Designing a small helical binder for hypoxanthine phosphoribosyltransferase

This site on hypoxanthine phosphoribosyltransferase poses a problem of mixed chemistry. A binder must cover a greasy patch, including the target's V44, M45, M60 and F62, while accommodating the charges around it: positive K41, K52, R82, R161 and R163, and negative E49, D85 and D157. All structures and binding effects described here are computed, and none has been measured.

Target sequence: MKERVEVMISADAISKRLEEMAEQIYEDFGGEQVELVCVLKGAVMTLTELSKRLKMPVTMSFMDVSSYGNGTESSGKIKILRDLDEDISGKNVLLIEDIIDSGRTLSHLRDLLLKREPKSFKICTLLDKPDRRVADVPVDYVGFTIPDAFVVGYGLDYAQRYRNLNYVGILHFDEA

Starting binder, 63 residues: SDDDASEELRVLMEQFLELIKFMKERNMSVPDNIANTFISILKEDGMDELAEEFEKRMEEIMQ

Predicted structure:
Amino acid sequence: MKERVEVMISADAISKRLEEMAEQIYEDFGGEQVELVCVLKGAVMTLTELSKRLKMPVTMSFMDVSSYGNGTESSGKIKILRDLDEDISGKNVLLIEDIIDSGRTLSHLRDLLLKREPKSFKICTLLDKPDRRVADVPVDYVGFTIPDAFVVGYGLDYAQRYRNLNYVGILHFDEA
Amino acid sequence: SDDDASEELRVLMEQFLELIKFMKERNMSVPDNIANTFISILKEDGMDELAEEFEKRMEEIMQ
Repeated sequence: MKERVEVMISADAISKRLEEMAEQIYEDFGGEQVELVCVLKGAVMTLTELSKRLKMPVTMSFMDVSSYGNGTESSGKIKILRDLDEDISGKNVLLIEDIIDSGRTLSHLRDLLLKREPKSFKICTLLDKPDRRVADVPVDYVGFTIPDAFVVGYGLDYAQRYRNLNYVGILHFDEA
Repeated sequence: SDDDASEELRVLMEQFLELIKFMKERNMSVPDNIANTFISILKEDGMDELAEEFEKRMEEIMQ
């Protein structure tokens, strides 16, 4: 099998969209300080580039999570592999993810973080893949809604490759 | 491959360093968890040389 990447969303389109979202986030939070919570590893590039465009004070925390159940289990429960270093109680929190598809893991993560009683809580994803959705989770800021395609780039990887692309591409497997 | 995994972690390092540099230039508080998070990732993957490089470069930015 030969791997080939077809550009779906260009670097320029992502840059423009991040500017638009940053303006909306600023307005919605009233210019108040926001704690950006980044889910590793896929969301780091989105976090970095979004934070450059945010005009309110920001602080940042990182966590790493996995879903329970190998492959098929659908509980959506999460195991925290690396939790936040700081308490988010009383803070305006913006959770940053690279993509939402089924929504199960994100729904459980939202519930877990809300229990820590932030002042406010909103979710931003660079990509939304609604055809795969099975859990109802509100995403407040969506970069791009995409079809049911296998995507890489801008933090999204396949077998630890392509994460560094500055665009989002469709990964194809052609006959060699 | 191992080369792809090592290059991915170097890319991630550059992203974290760019973020730290940006925060410092804007007089933002740089939380310890940025560095601790990435160092933990590198140590789990056995990338001690890259972890040392990250710490050195982070210290240069923070001075």

Each round mutates the current lead and is compared with it. Mutated positions always belong to the binder.

Round 1. In the binder's first helix, E8 lies against the target's Q160 and forms a salt bridge with its R163. What does E to D at position 8 do?

Result: Computed binding goes up sharply, and D8 is carried forward. It keeps both partners and sits near the target's like-charged D157. The contacts do not explain the gain, though a shorter side chain may hold the bridge with less lost flexibility.

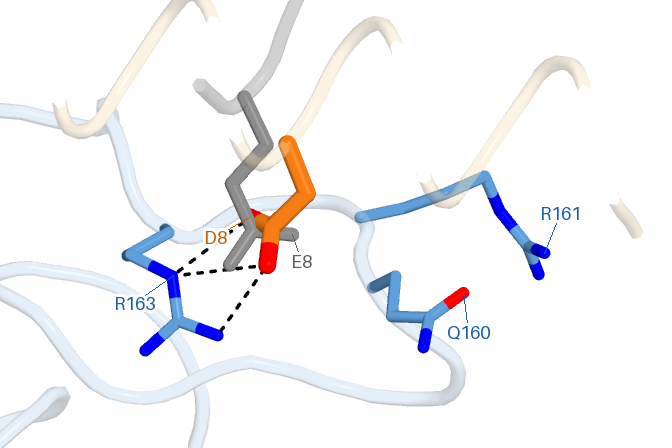
E to D at position 8 beside the target's Q160, R161 and R163, with the old side chain gray, the new one orange and target residues blue. Here and below, any dashes link polar atoms that lie close in one sampled model; the discussion ignores those that don't recur across predictions.

Round 2. Further along that helix, E18 bridges to the target's K52, close to its negative E49. How does E to D at position 18 fare?

Result: The design ranks better and becomes the current lead. D18 has the same neighbours, so the cause is uncertain. Small shifts elsewhere may contribute, as the binder's P31 now meets the target's M60.

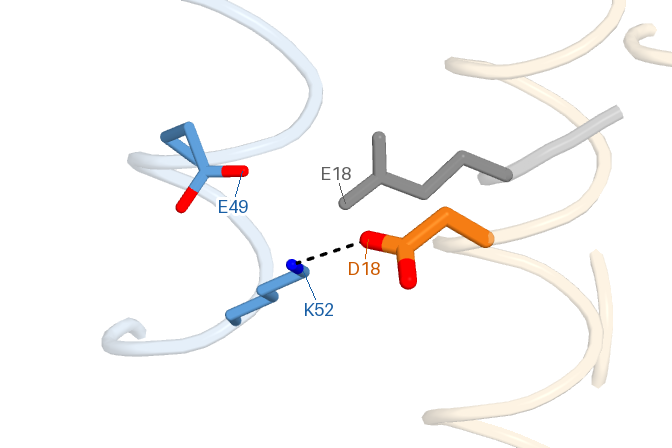
E to D at position 18, with the target's E49 and K52.

Round 3. What follows from V to A at position 11, Q to M at position 15 and I to V at position 41? V11 touches the target's N164, Q15 touches its M45 and hydrogen-bonds to its T48, and I41, in the second helix, rests on its L40.

Result: This is expected to be a stronger binder, and all three mutations are kept. A11 still meets N164, M15 spreads across the target's V44, M45 and N164, and V41 only grazes the target. Methionine plausibly suits the greasy patch, but no single mutation can be credited.

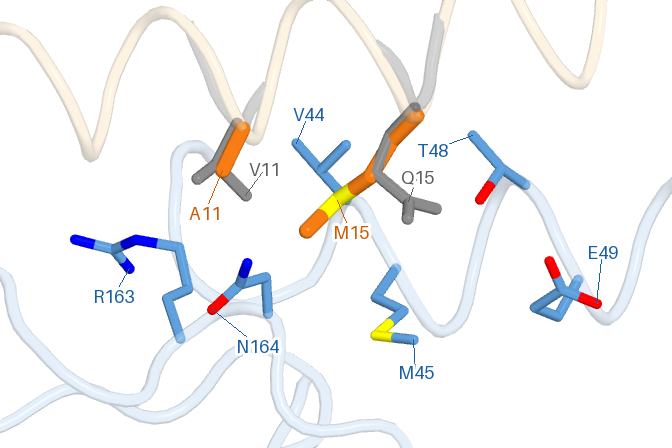
Q to M at position 15 and V to A at position 11, with the target's V44, M45, T48 and N164.

Round 4. The binder's V30 lies in a loop, without lasting target contact. Does V to T at position 30 matter?

Result: The modelled interaction gets weaker. T30 makes no lasting contact either, so any explanation is indirect, perhaps an unsettled loop.

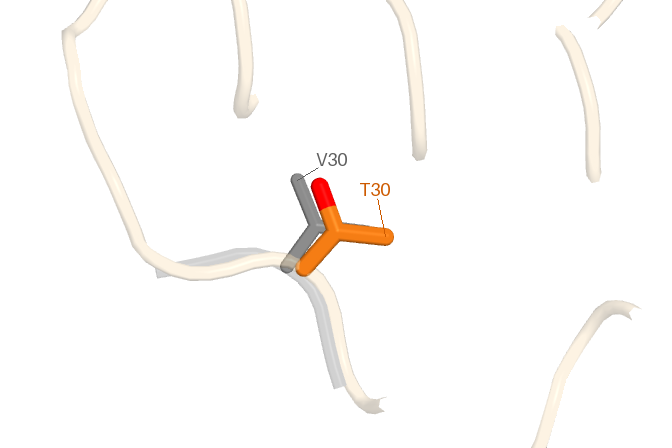
V to T at position 30, with no target residue near enough to draw.

Round 5. In the first helix, L12 nestles against the target's K41, V44 and R163. What about L to E at position 12?

Result: The design is far less likely to bind, by the model, and cannot be placed reliably on the target. Burying a charge against V44 is probably costly despite the positive residues nearby.

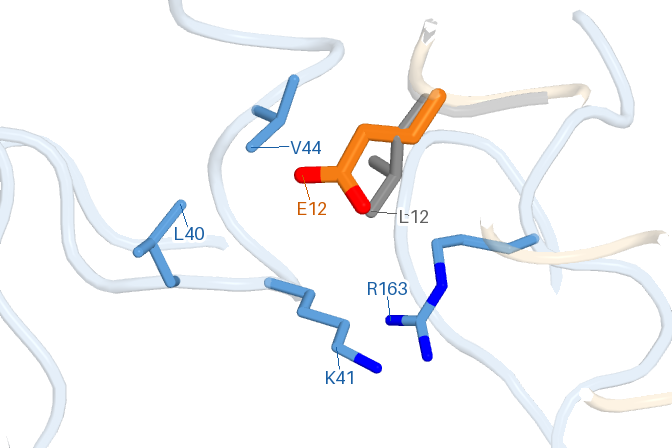
L to E at position 12, overlaid on the earlier design's pose, with the target's L40, K41, V44 and R163.

Round 6. With L12 again on the target's K41, V44 and R163, what does L to V at position 12 do?

Result: Computed binding is about the same, and leucine stays. V12 retains K41 and V44, while the binder's M15 picks up R163, possibly compensating for the smaller side chain.

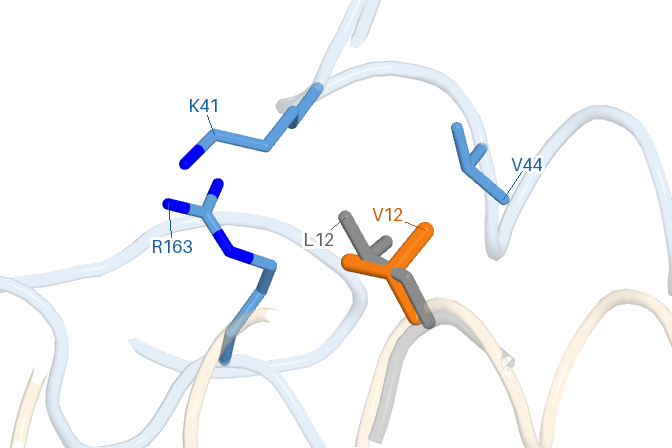
L to V at position 12, with the target's K41, V44 and R163.

Round 7. What happens with V to T at position 30, N to R at position 33 and S to D at position 40? V30 has no regular partner; in the second helix, N33 hydrogen-bonds to the backbone of the target's M60, and S40 to its R82.

Result: The combination ranks worse. R33 keeps the backbone bond and bridges to the target's E35, D85 and E86, while D40 bridges to R82. T30, still without a partner, is unfavorable alone and could account for the decline.

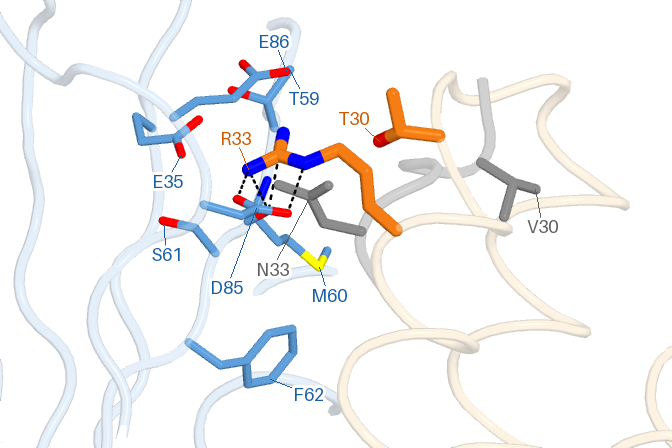
N to R at position 33 and V to T at position 30, with the target's E35, M60, D85 and E86.

Round 8. Early in the first helix, A5 just brushes the target's Q160. How does A to K at position 5 compare?

Result: The modelled interaction is essentially unchanged, and alanine stays. K5 leans on Q160, but this peripheral contact seems to add little.

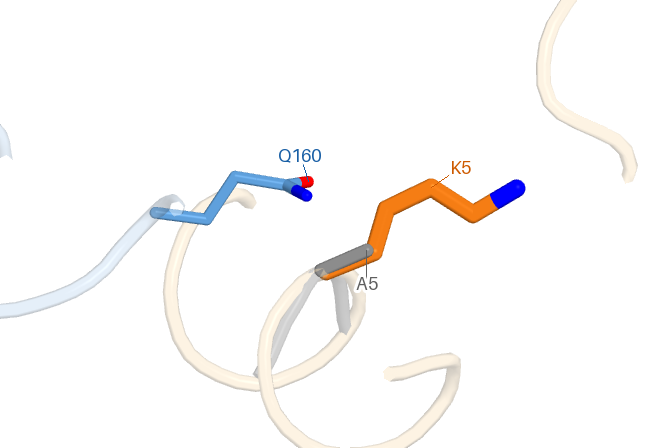
A to K at position 5, with the target's Q160.

Round 9. L19, in the first helix, sits on the target's T48 and M60. What comes of L to Y at position 19?

Result: A weaker binder is expected. Y19 keeps those contacts and reaches the target's S51 and K52, but its rigid ring may fit less comfortably than leucine.

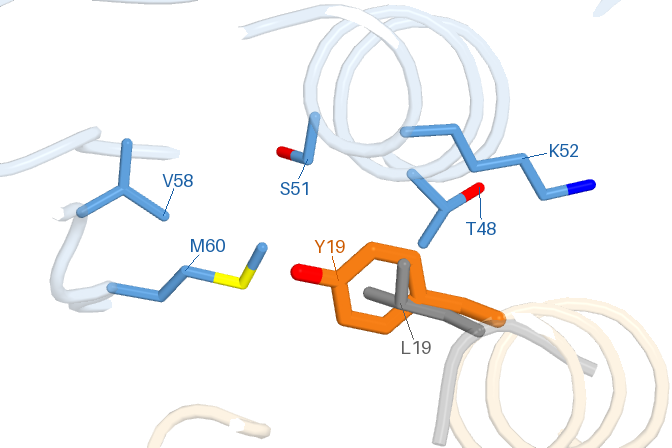
L to Y at position 19, with the target's T48, S51, K52 and M60.

Round 10. N33 hydrogen-bonds to the backbone of the target's M60. What is the effect of N to H at position 33?

Result: Computed binding goes down. H33 rests on the target's F62 and loses the backbone bond, which probably helps anchor the second helix.

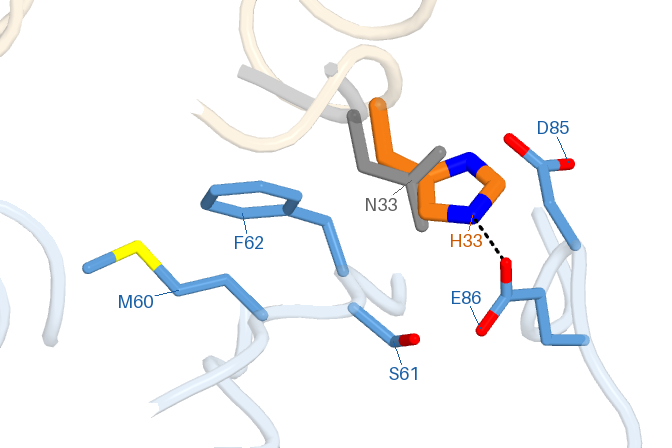
N to H at position 33, with the target's M60, S61 and F62.

Round 11. From the first helix, F16 covers the target's V44, T48 and F62. How does F to S at position 16 turn out?

Result: The modelled interaction gets much weaker. S16 holds no steady contact. The binder's F38 now meets V44 and F62, but apparently cannot replace the missing ring.

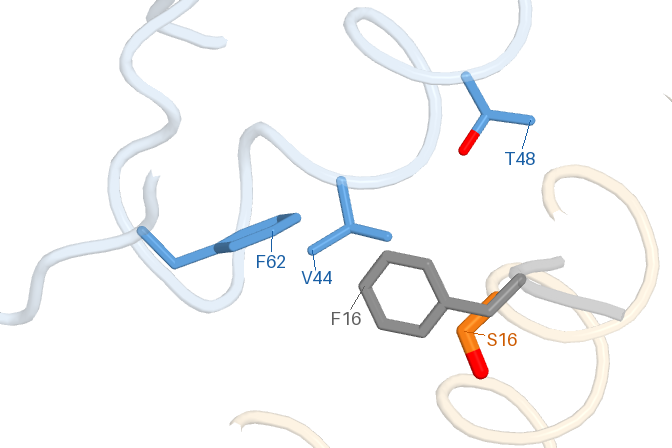
F to S at position 16, with the target's V44, T48 and F62.

Round 12. D8 touches the target's Q160 and bridges to its R163, near D157. What does D to E at position 8 do in the current lead?

Result: It ranks far worse. E8 keeps the same partners, which suggests, as in round 1, that the exact reach of the acid matters.

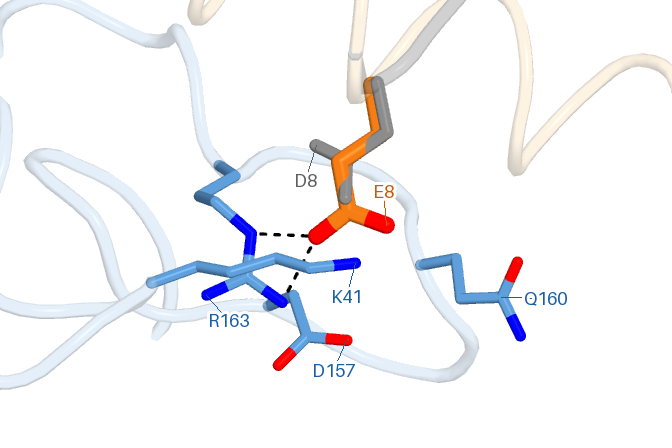
D to E at position 8, with the target's K41, D157, Q160 and R163.

Round 13. What about D to E at position 8, M to Q at position 15 and V to I at position 41 together? D8 bridges to the target's R163, M15 spans its V44, M45 and N164, and V41 skims its L40 and R82.

Result: The design is expected to be a much weaker binder. E8 keeps the bridge, Q15 retains only M45, and I41 settles on L40. Since E8 alone causes a large drop, the other mutations cannot be judged.

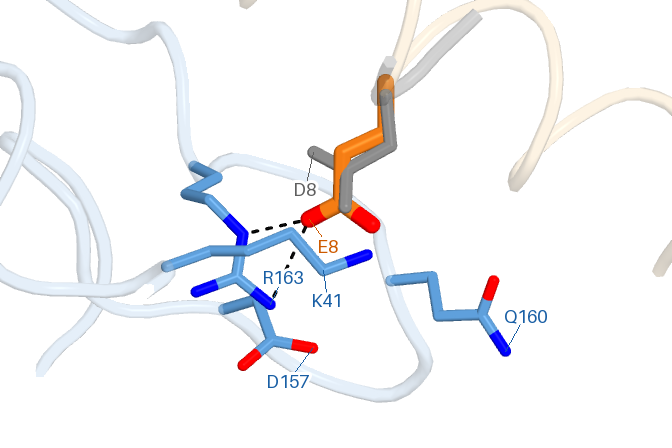
D to E at position 8, with the target's K41, D157, Q160 and R163.

Round 14. D8 contacts the target's Q160 and R163. Where does D to A at position 8 lead?

Result: Computed binding goes down steeply. A8 touches only Q160, and losing the salt bridge likely outweighs any relief from repulsion by the target's D157.

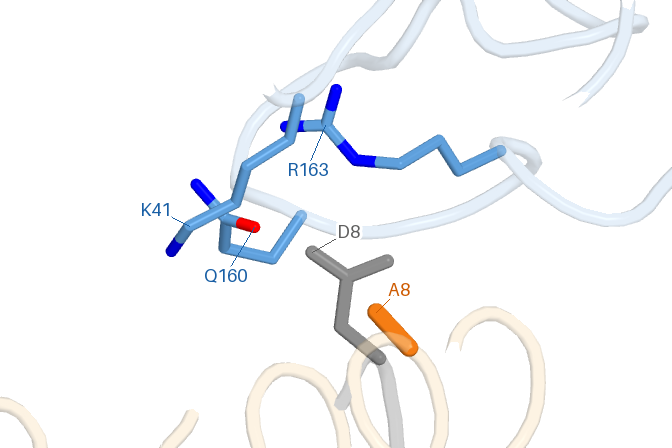
D to A at position 8, with the target's K41, Q160 and R163.

Round 15. A11, in the first helix, lies against the target's N164. How does A to E at position 11 fare?

Result: By the model, binding is much less likely. E11 still touches N164 but finds no salt bridge, so the cost may be an unpaired charge in close quarters.

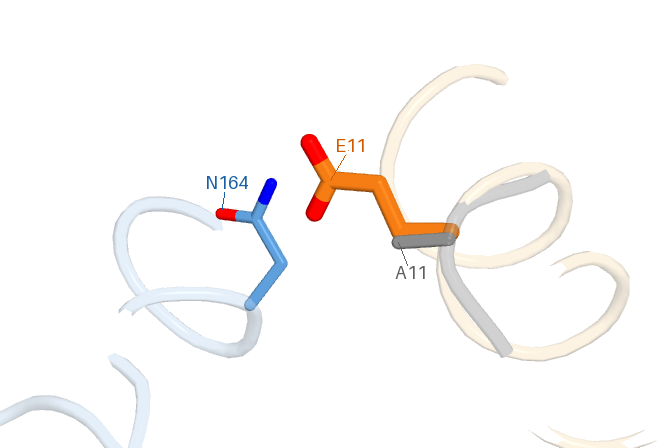
A to E at position 11, with the target's N164.

Round 16. What follows from D to E at position 8, A to V at position 11 and M to E at position 15? D8 meets the target's Q160 and R163, A11 its N164, and M15 its V44, M45 and N164.

Result: The trio ranks far worse. E8 keeps R163 but leaves Q160, and V11 stays on N164. E15 touches M45 and hydrogen-bonds to the target's T48, but approaches its negative E49. Repulsion may contribute, though E8 alone could explain the drop.

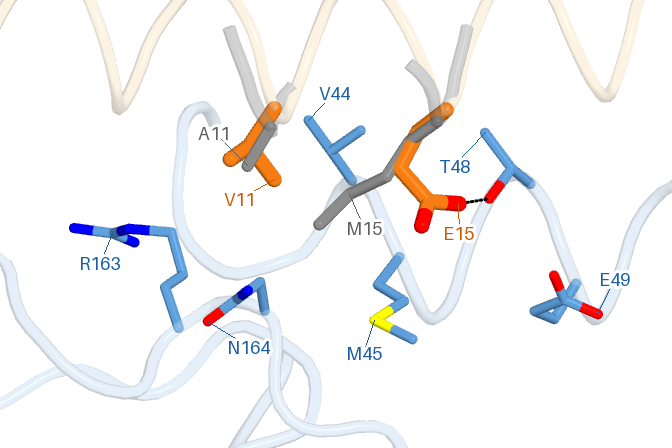
M to E at position 15 and A to V at position 11, with the target's M45, T48, E49 and N164.

Round 17. What do A to M at position 5, L to F at position 9 and S to R at position 40 do? A5 and L9 lightly touch the target's Q160 and K41 respectively, and S40 hydrogen-bonds to its R82.

Result: The modelled interaction gets weaker. M5 makes a backbone hydrogen bond with Q160, F9 presses on K41, and R40 trades R82 for a bridge to the target's D85. The contacts do not show which mutation is responsible.

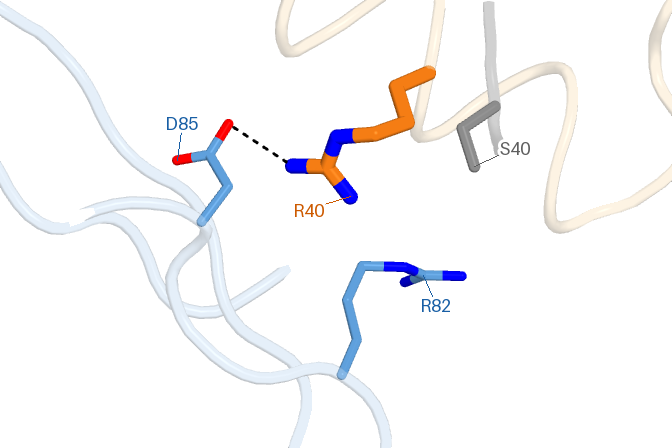
S to R at position 40, with the target's R82 and D85.

Round 18. D8 sits by the target's Q160 and pairs with its R163. What happens with D to M at position 8?

Result: A far weaker binder is predicted. M8 lies along the target's K41 and R163, but nonpolar contact seems a poor substitute for aspartate's charge pairing.

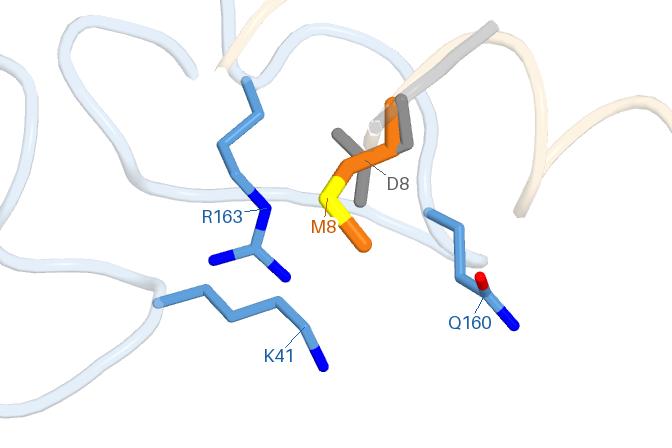
D to M at position 8, with the target's K41, Q160 and R163.

Round 19. L12 rests on the target's K41, V44 and R163. How does L to M at position 12 compare?

Result: Computed binding goes down. M12 keeps K41 and V44 and loses R163. Valine loses R163 too without penalty, so methionine's flexible, unbranched shape is a likelier cause.

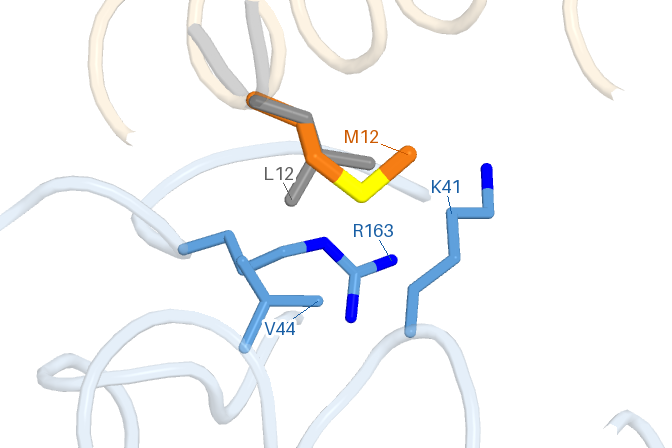
L to M at position 12, with the target's K41, V44 and R163.

The best design overall is the lead from round 3, carrying D8, A11, M15, D18 and V41. It ranks far better than the start, and its interface is predicted with confidence.

Final binder: SDDDASEDLRALMEMFLDLIKFMKERNMSVPDNIANTFISVLKEDGMDELAEEFEKRMEEIMQ

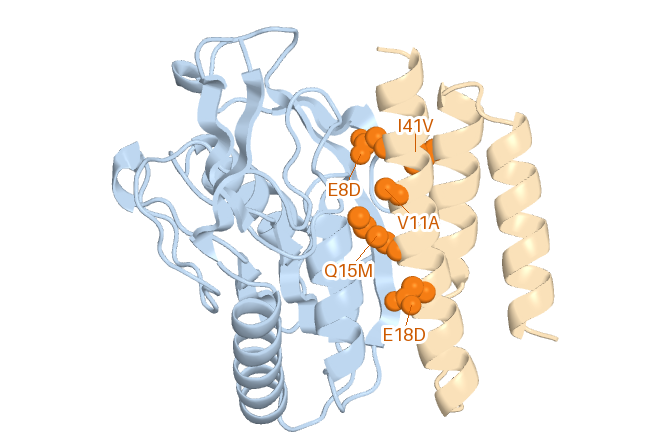
The final complex, with the target pale blue, the binder pale orange and side chains that differ from the start as orange spheres.

The predictions favor a nonpolar core on the binder's first helix: leucine or valine at position 12 against the target's V44, phenylalanine at 16 over its V44 and F62, and leucine at 19 on its T48 and M60. Alanine at 11 and methionine at 15 accompany these, though their benefit is seen only together with valine at 41. Short acids flank the core, with aspartate at 8 for the target's R163 above all, and at 18 for its K52. On the second helix, asparagine at 33 bonds to the backbone of the target's M60, and the loop does better with valine than threonine at 30.

The predictions disfavor glutamate at 8, 11 or 12, an uncharged residue at 8, methionine at 12, serine at 16, tyrosine at 19 and histidine at 33. They favor side chains of the right length and shape over simply adding contacts or salt bridges.